# Fitting a minibinder to a charged and aromatic surface

A surface that mixes charges with aromatic rings poses a chemical problem: a binder must cover the greasy parts without leaving buried polar groups unpaired. The target here was a four helix bundle protein from a Candidatus Bathyarchaeota archaeon, and its site set lysines and arginines beside tyrosines and a phenylalanine.

Target sequence: MPRRPKTRKRKSGYMYFIADGISSRMNIEEIVKVVFSKGESYRRAAYIILEEVKRLAAMSGRTTPTYNITSDEMSEFIKRKFGRRRRSLAYKVLFEFLIPLGMMKYSPDEKRYFLSREFALALKRIGDSYLRWLETA

Starting minibinder, 79 residues: EKFLNVNPKEMNEDEGMEIHWYMRYLLRKIKAGPPSEEAREKVEEMRDIVRQLLERPDFSEELKGQLRDLLKDLEEYLQ

Predicted complex (target, then binder):
């Protein structure tokens, strides 16, 4: 059976939310649902990566400056949770979404990944900019 | 001094996959920023690393295919 022609890649990083549905008490699963509103496989991968990094870092006491794990720990859990065939999906979600969004940081010199606060700081800067625009009429 | 401190001849498959995705991320950042000689030198270093990674006989066809795609993008930038 011939393969279907490649017509369009599914977008998985599209963000949509209703403002009334956003609260300061959201857990990480709810947060990734907002971030990955139209990408269930990417949403699930993002959730698994974020939870497992936090879990592994907490278990080893590596919480400074933020929860962090080594590259070896990342590759080992990706094999365990995603298998060899979905390895590329996991790394794609990590490097095309989690790291650019500032939910994760990668340091090649340290061979280490960090959970990152930059996602929150960037959203704050967007919010502050919008408020400034409202005030400068 | 090298922009990336990696040894393409010593990497295993998982490290190769990891650094390949990191280089894709770096190229996106470089394209989004202003052009400069420094940016061009970084892309040249990545191209040389990818070429060495493609010479590895032990890397999977999956990784090699992705490395060839990345190489094409790096060379396009340098034109």
């Amino acid at each position: 059976m011939p393969r279907r022609p490649k017509t369009r890649k599914r977008k998985s990083g599209y963000m949509y939310f209703i403002a009334d549905g956003i609260s300061s008490r959201m857990n990480i699963e709810e947060i990734v649902k907002v971030v990955f509103s139209k990408g269930e496989s990417y949403r699930r991968a993002a959730y698994i990566i974020l939870e497992e990094v936090k879990r592994l870092a907490a278990m080893s006491g590596r919480t400074t400056p933020t929860y962090n794990i080594t590259s070896d720990e990342m590759s080992e859990f990706i094999k365990r949770k995603f298998g060899r065939r979905r390895r590329s999906l996991a790394y794609k979600v990590l490097f095309e979404f989690l790291i650019p969004l500032g939910m994760m940081k990668y340091s090649p010199d340290e061979k280490r990944y960090f959970l990152s606060r930059e996602f929150a700081l960037a959203l704050k800067r967007i919010g502050d900019s919008y408020l400034r625009w409202l005030e400068t009429a | 001094e090298k922009f990336l401190n990696v040894n393409p001849k010593e990497m295993n498959e998982d490290e190769g996959m990891e650094i390949h995705w990191y280089m894709r991320y770096l190229l996106r950042k470089i394209k989004a920023g202003p052009p400069s000689e420094e940016a061009r030198e970084k892309v040249e270093e990545m191209r040389d690393i990818v070429r060495q990674l493609l010479e590895r006989p032990d890397f999977s066809e999956e990784l090699k295919g992705q490395l060839r795609d990345l190489l094409k993008d790096l060379e396009e930038y340098l034109q």

All structures, and every gain, loss or tie described here, were computational estimates rather than measurements. Each step made one or two swaps in the current lead, the best binder up to that point.

## The polar contacts of helices 1 and 3

Step 1 combined E13→D and E18→R. Binder E13 had formed salt bridges with target R84 and R87, while E18 had hydrogen-bonded to target S71, Y106 and Y113 and rested against Y91. Predicted affinity decreased. D13 kept the salt bridges, whereas R18 lay against target Y91 and F95 and bonded only to Y106. The lost bonds were a plausible cause, though the swaps were not tested separately.

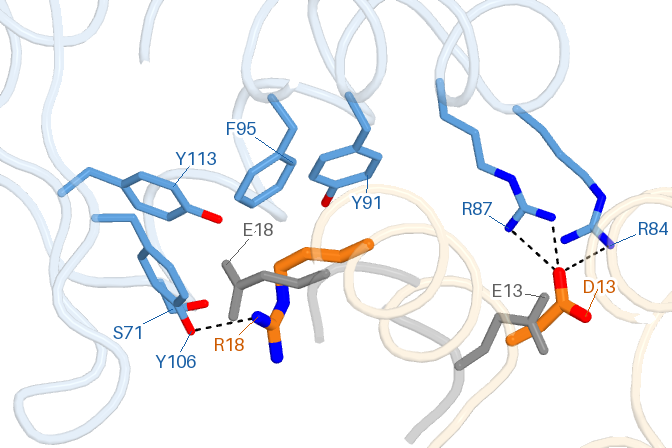
E18→R and E13→D near target S71, R84, R87, Y106 and Y113, with old side chains gray, new ones orange and target residues blue. Here and below, any dashes link polar atoms that lie close in one sampled model; the description keeps to bonds found in a majority of the models.

Step 2 made Q66→E in helix 3, where the glutamine had hydrogen-bonded to target S88. Predicted affinity was about the same. Glutamate kept the bond, as either side chain can accept one from a serine hydroxyl.

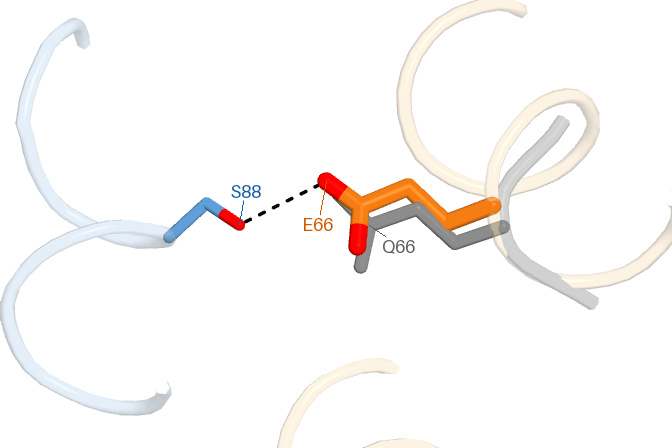
Q66→E beside target S88.

In step 3, E13→Q removed the charge that had paired with target R84 and R87. The prediction hardly moved. Q13 found no lasting partner, and binder E62 also lost its salt bridge to target R87. These pairs may have been worth little because water competes well for exposed charges.

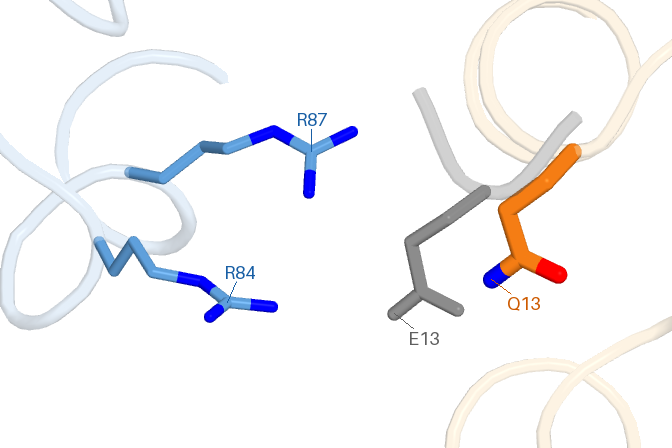
E13→Q with target R84 and R87.

Step 4 tried E18→L, replacing the carboxylate held by target S71, Y106 and Y113. The variant came out far behind in the prediction. Leucine touched target Y91 and Y106 but could make no side-chain hydrogen bonds. Although ringed by aromatics, this spot apparently needed an acceptor for its hydroxyl groups.

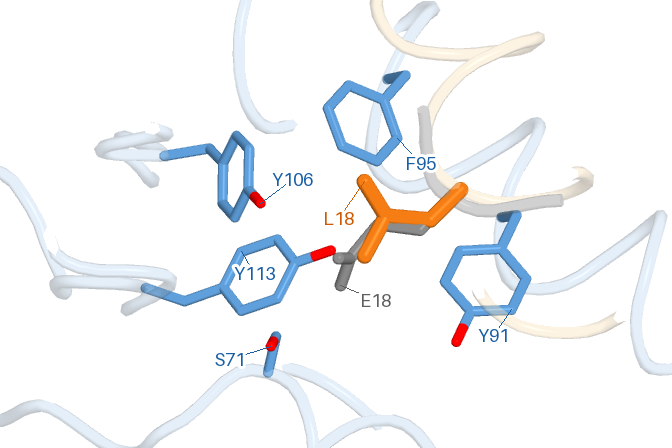
E18→L among target S71, Y91, Y106 and Y113.

## The aromatic patch and the arginine edge

Step 5 paired W21→A with E62→Y. The tryptophan had lain across target Y91, K92, F95 and E96, and the glutamate had bridged to target R87. Predicted affinity was lower. A21 reached only Y91 and F95, while Y62 touched and hydrogen-bonded to target S88. Losing the broad indole surface probably hurt, but the second swap could have contributed.

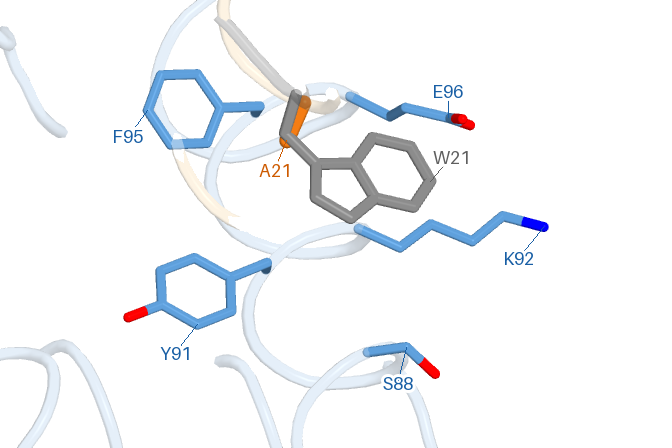
W21→A facing target Y91, K92, F95 and E96.

Step 6 introduced E13→Y and E62→Q, replacing acids that had both paired with target R87, and E13 with R84 too. The design finished level in the prediction. Y13 only grazed R87 and Q62 had no stable partner, while binder N5 and E15 gained contacts with target D109 and K111, respectively. As in step 3, the original salt bridges looked dispensable.

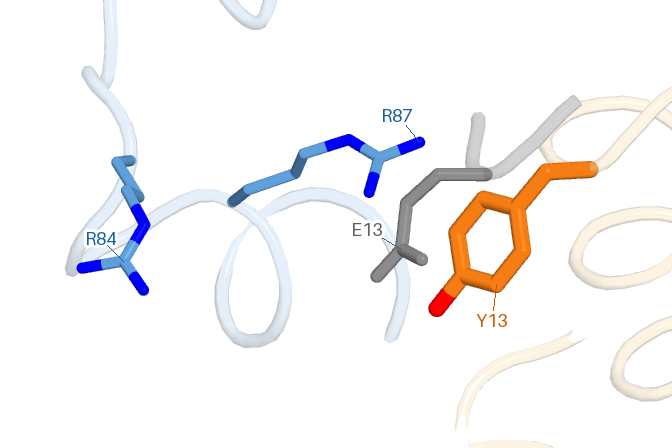
E13→Y near target R84 and R87.

Step 7 made S60→D in a binder loop, where serine had only brushed target R84 and R87. Predicted affinity increased, and this design became the current lead. Aspartate formed salt bridges with both arginines, while binder E62 lost its own to R87. Binder M17 and W21 also gained contacts with target S88, and Y25 with target F95. The benefit may have come from a better-placed charge, from closer seating of helix 1, or both.

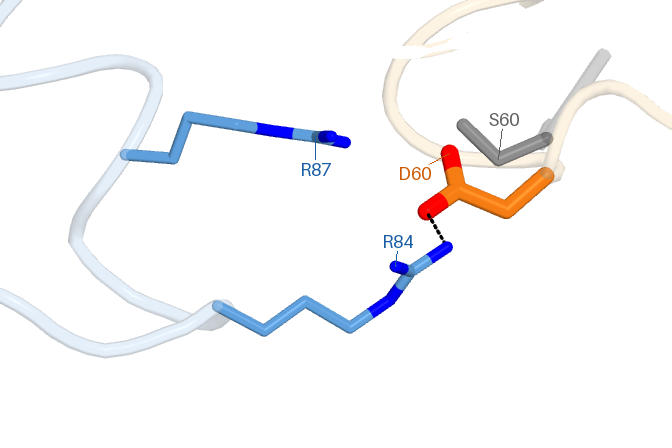
S60→D beside target R84 and R87.

Step 8 tested E62→W, at a position now only skimming target R85 and S88. The variant came out behind in the prediction. The indole scarcely reached S88, and binder E13 lost its salt bridges. Since losing those had been tolerated earlier, the contacts did not clearly explain the decline.

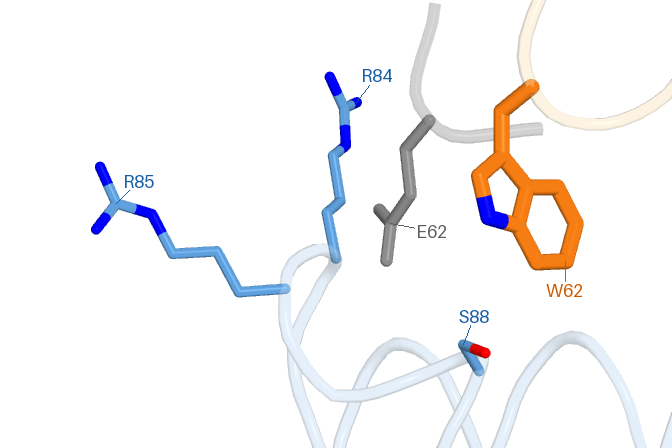
E62→W near target R84, R85 and S88.

## Along the main binding face

Step 9 applied E18→L to the current lead, whose glutamate still bonded to target S71, Y106 and Y113. Predicted affinity was far lower. Leucine lay against target Y91, Y106 and Y113 without hydrogen bonds, reinforcing the inference that nonpolar contact could not replace this polar network.

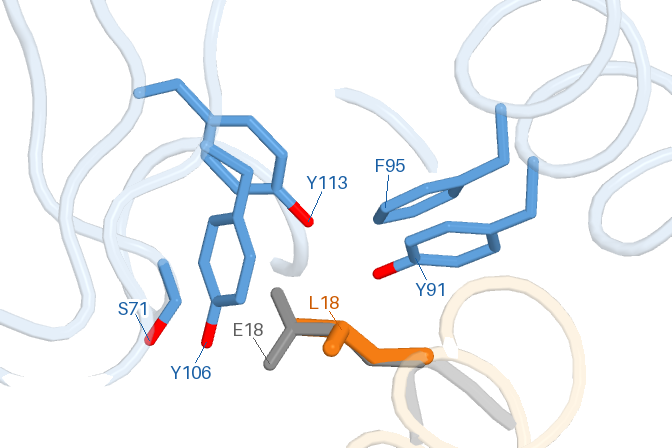
E18→L with target S71, Y91, F95, Y106 and Y113.

Step 10 revisited Q66→E, at the hydrogen bond to target S88. Predicted affinity held steady. The bond survived, and the added charge found no salt bridge.

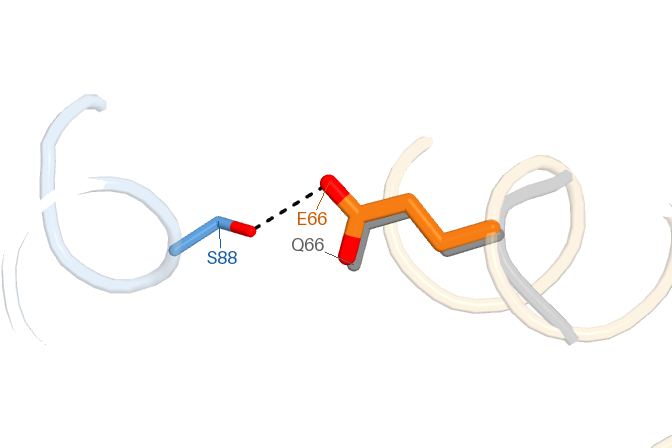
Q66→E next to target S88.

In step 11, Y22→Q replaced a ring that had rested on target F95, Y106 and P108. There was no appreciable change in predicted affinity. Glutamine still reached F95 and Y106, and binder N5 picked up contacts with target P108 and K111, perhaps compensating for the missing ring. Binder E18 lost its bond to target Y106, suggesting that this part of its network was optional.

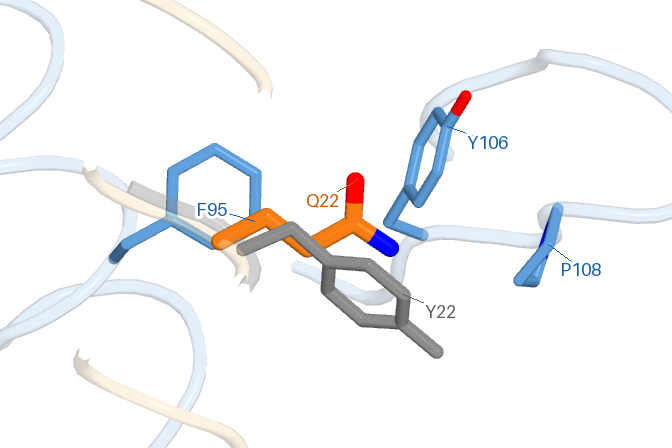
Y22→Q against target F95, Y106 and P108.

Step 12 combined D14→Y and W21→H. The aspartate had touched target S75 and bridged to K79 and R87; the tryptophan had bonded to target S88 and covered Y91, K92, F95 and E96. The pair came out behind in the prediction. Y14 touched the same residues without salt bridges, and H21 kept its contacts except for E96. Either the lost charge or the smaller ring could have been responsible.

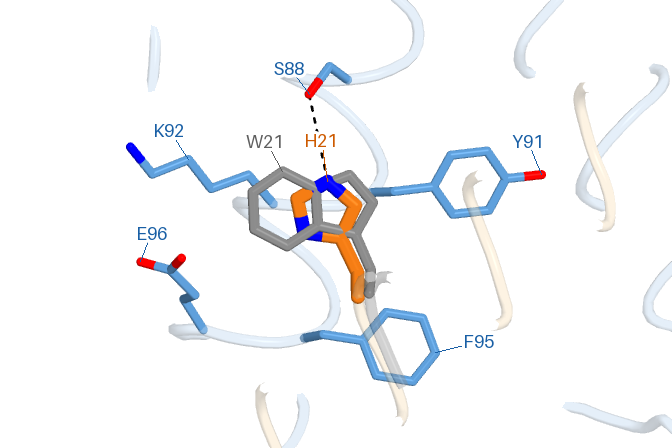
W21→H with target S88, Y91, K92, F95 and E96.

Step 13 made M17→I, where methionine had nestled against target R87, S88 and Y91. The design came out ahead in the prediction and became the current lead. Isoleucine kept the same neighbours, binder W21 gained a bond to the target S88 backbone, and D14 settled against target K79. Meanwhile, binder E18 let go of target Y106, and D60 lost its bridge to target R84. The stiffer, branched side chain may have filled the space with less loss of flexibility.

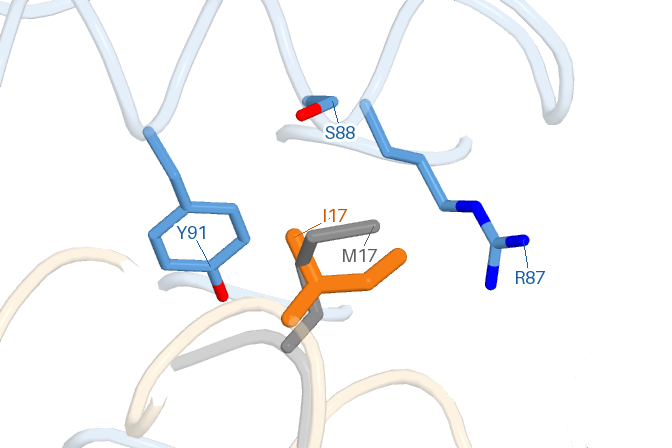
M17→I against target R87, S88 and Y91.

Step 14 joined I17→T with R28→F. Isoleucine had contacted target R87, S88 and Y91, while arginine had bonded to the target F95 backbone and lain against E96. Predicted affinity decreased. T17 gained a hydrogen bond to R87 but lost S88, F28 found no lasting partner, and binder E13 lost its salt bridges. Less nonpolar bulk at 17 and the missing donor at 28 were both plausible causes.

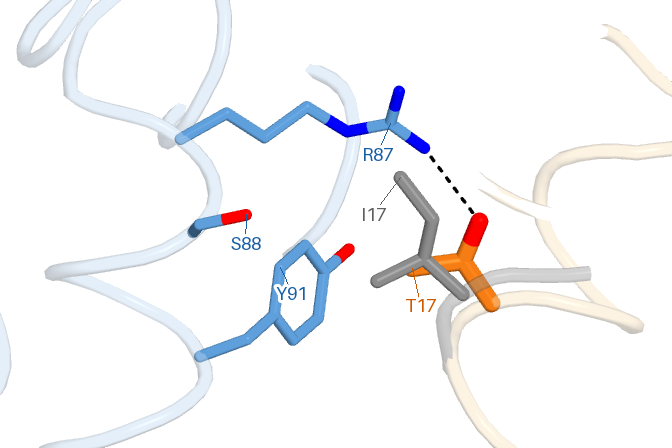
I17→T with target R87, S88 and Y91.

Step 15 tried Q66→E in the isoleucine-bearing lead, where glutamine still bonded to target S88. The prediction was again a tie. Glutamate preserved the bond, so the position seemed indifferent to amide versus acid.

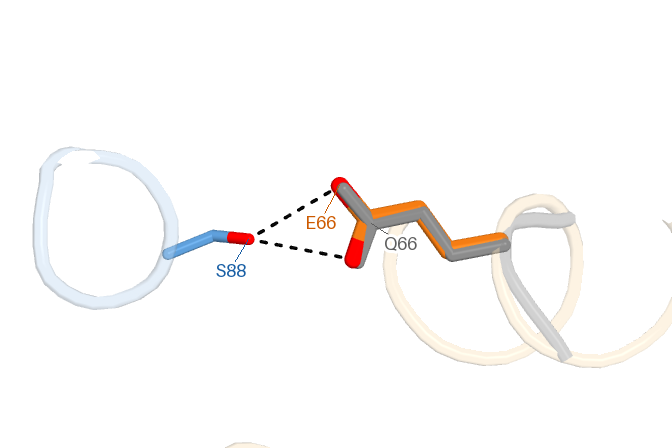
Q66→E and target S88.

## The N-terminal loop and helix 2

Step 16 combined E1→S and E41→R, neither glutamate having held a stable contact with the target. Predicted affinity was higher, and both swaps entered the current lead. Neither new residue engaged the target, but binder N5 gained hydrogen bonds to the target P108 backbone and, through its own backbone, to target K111. An indirect effect on the loop was possible, though the contacts did not reveal how it arose or which swap mattered.

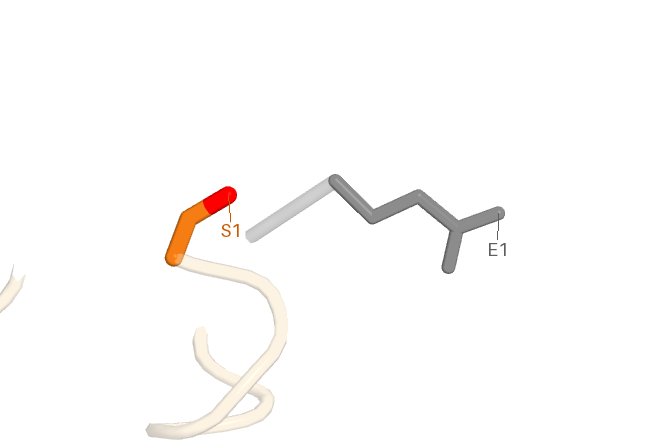
E1→S, with the old binder laid onto the new pose and no target residue close enough to draw.

Step 17 made V6→T and N7→P. Valine had lightly touched target K111, and asparagine had no regular target partner. Predicted affinity decreased. T6 hydrogen-bonded to K111 and P7 made no lasting contact, but binder N5 lost its backbone bond to K111. Proline may have constrained the loop unfavourably, although its effect was not isolated.

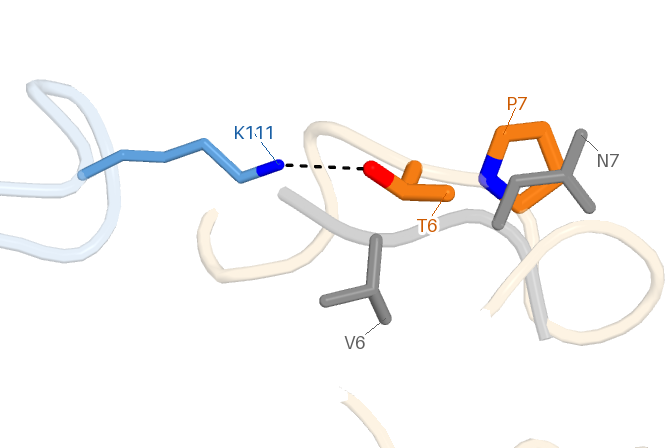
V6→T and N7→P near target K111.

## What this target wants from a binder

The best design came from step 16 and carried E1→S, M17→I, E41→R and S60→D. It came out far ahead of the start in the prediction, with a confidently modelled interface.

Final sequence: SKFLNVNPKEMNEDEGIEIHWYMRYLLRKIKAGPPSEEARRKVEEMRDIVRQLLERPDFDEELKGQLRDLLKDLEEYLQ

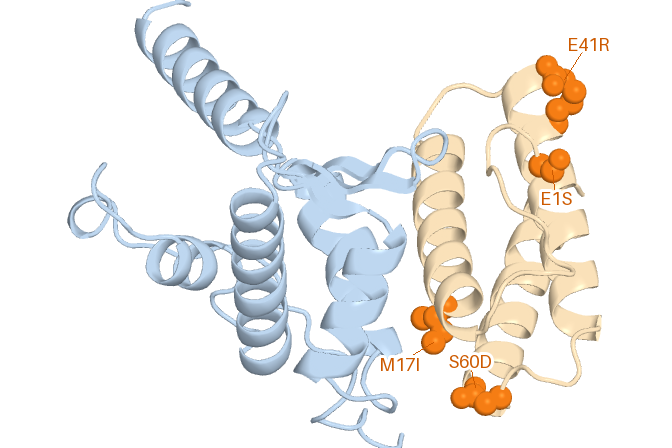
The whole final complex, with the target pale blue, the binder pale orange and side chains that differ from the start as orange spheres.

The predictions favored an interface carried by binder helix 1. The clearest preference was for glutamate at 18, accepting hydrogen bonds from target S71 and Y113. Isoleucine was preferred to methionine at 17, against target R87, S88 and Y91. Paired swaps suggested, less firmly, keeping a large aromatic at 21 over target Y91 and F95, an acid at 14 for target K79 and R87, and a hydrogen-bond donor at 28 for the target F95 backbone. Binder Y25 covered target F95, I99 and P100 but was never varied.

At the edges, the predictions favored aspartate at binder position 60, although its salt bridges did not persist in the final model, and a loop that let binder N5 reach target P108 and K111. Positions 13, 22 and 66 tolerated the single swaps tried. The predictions argued most strongly against leucine at 18, and also against tryptophan at 62 and the combinations that shrank W21, removed R28 or put threonine and proline at 6 and 7.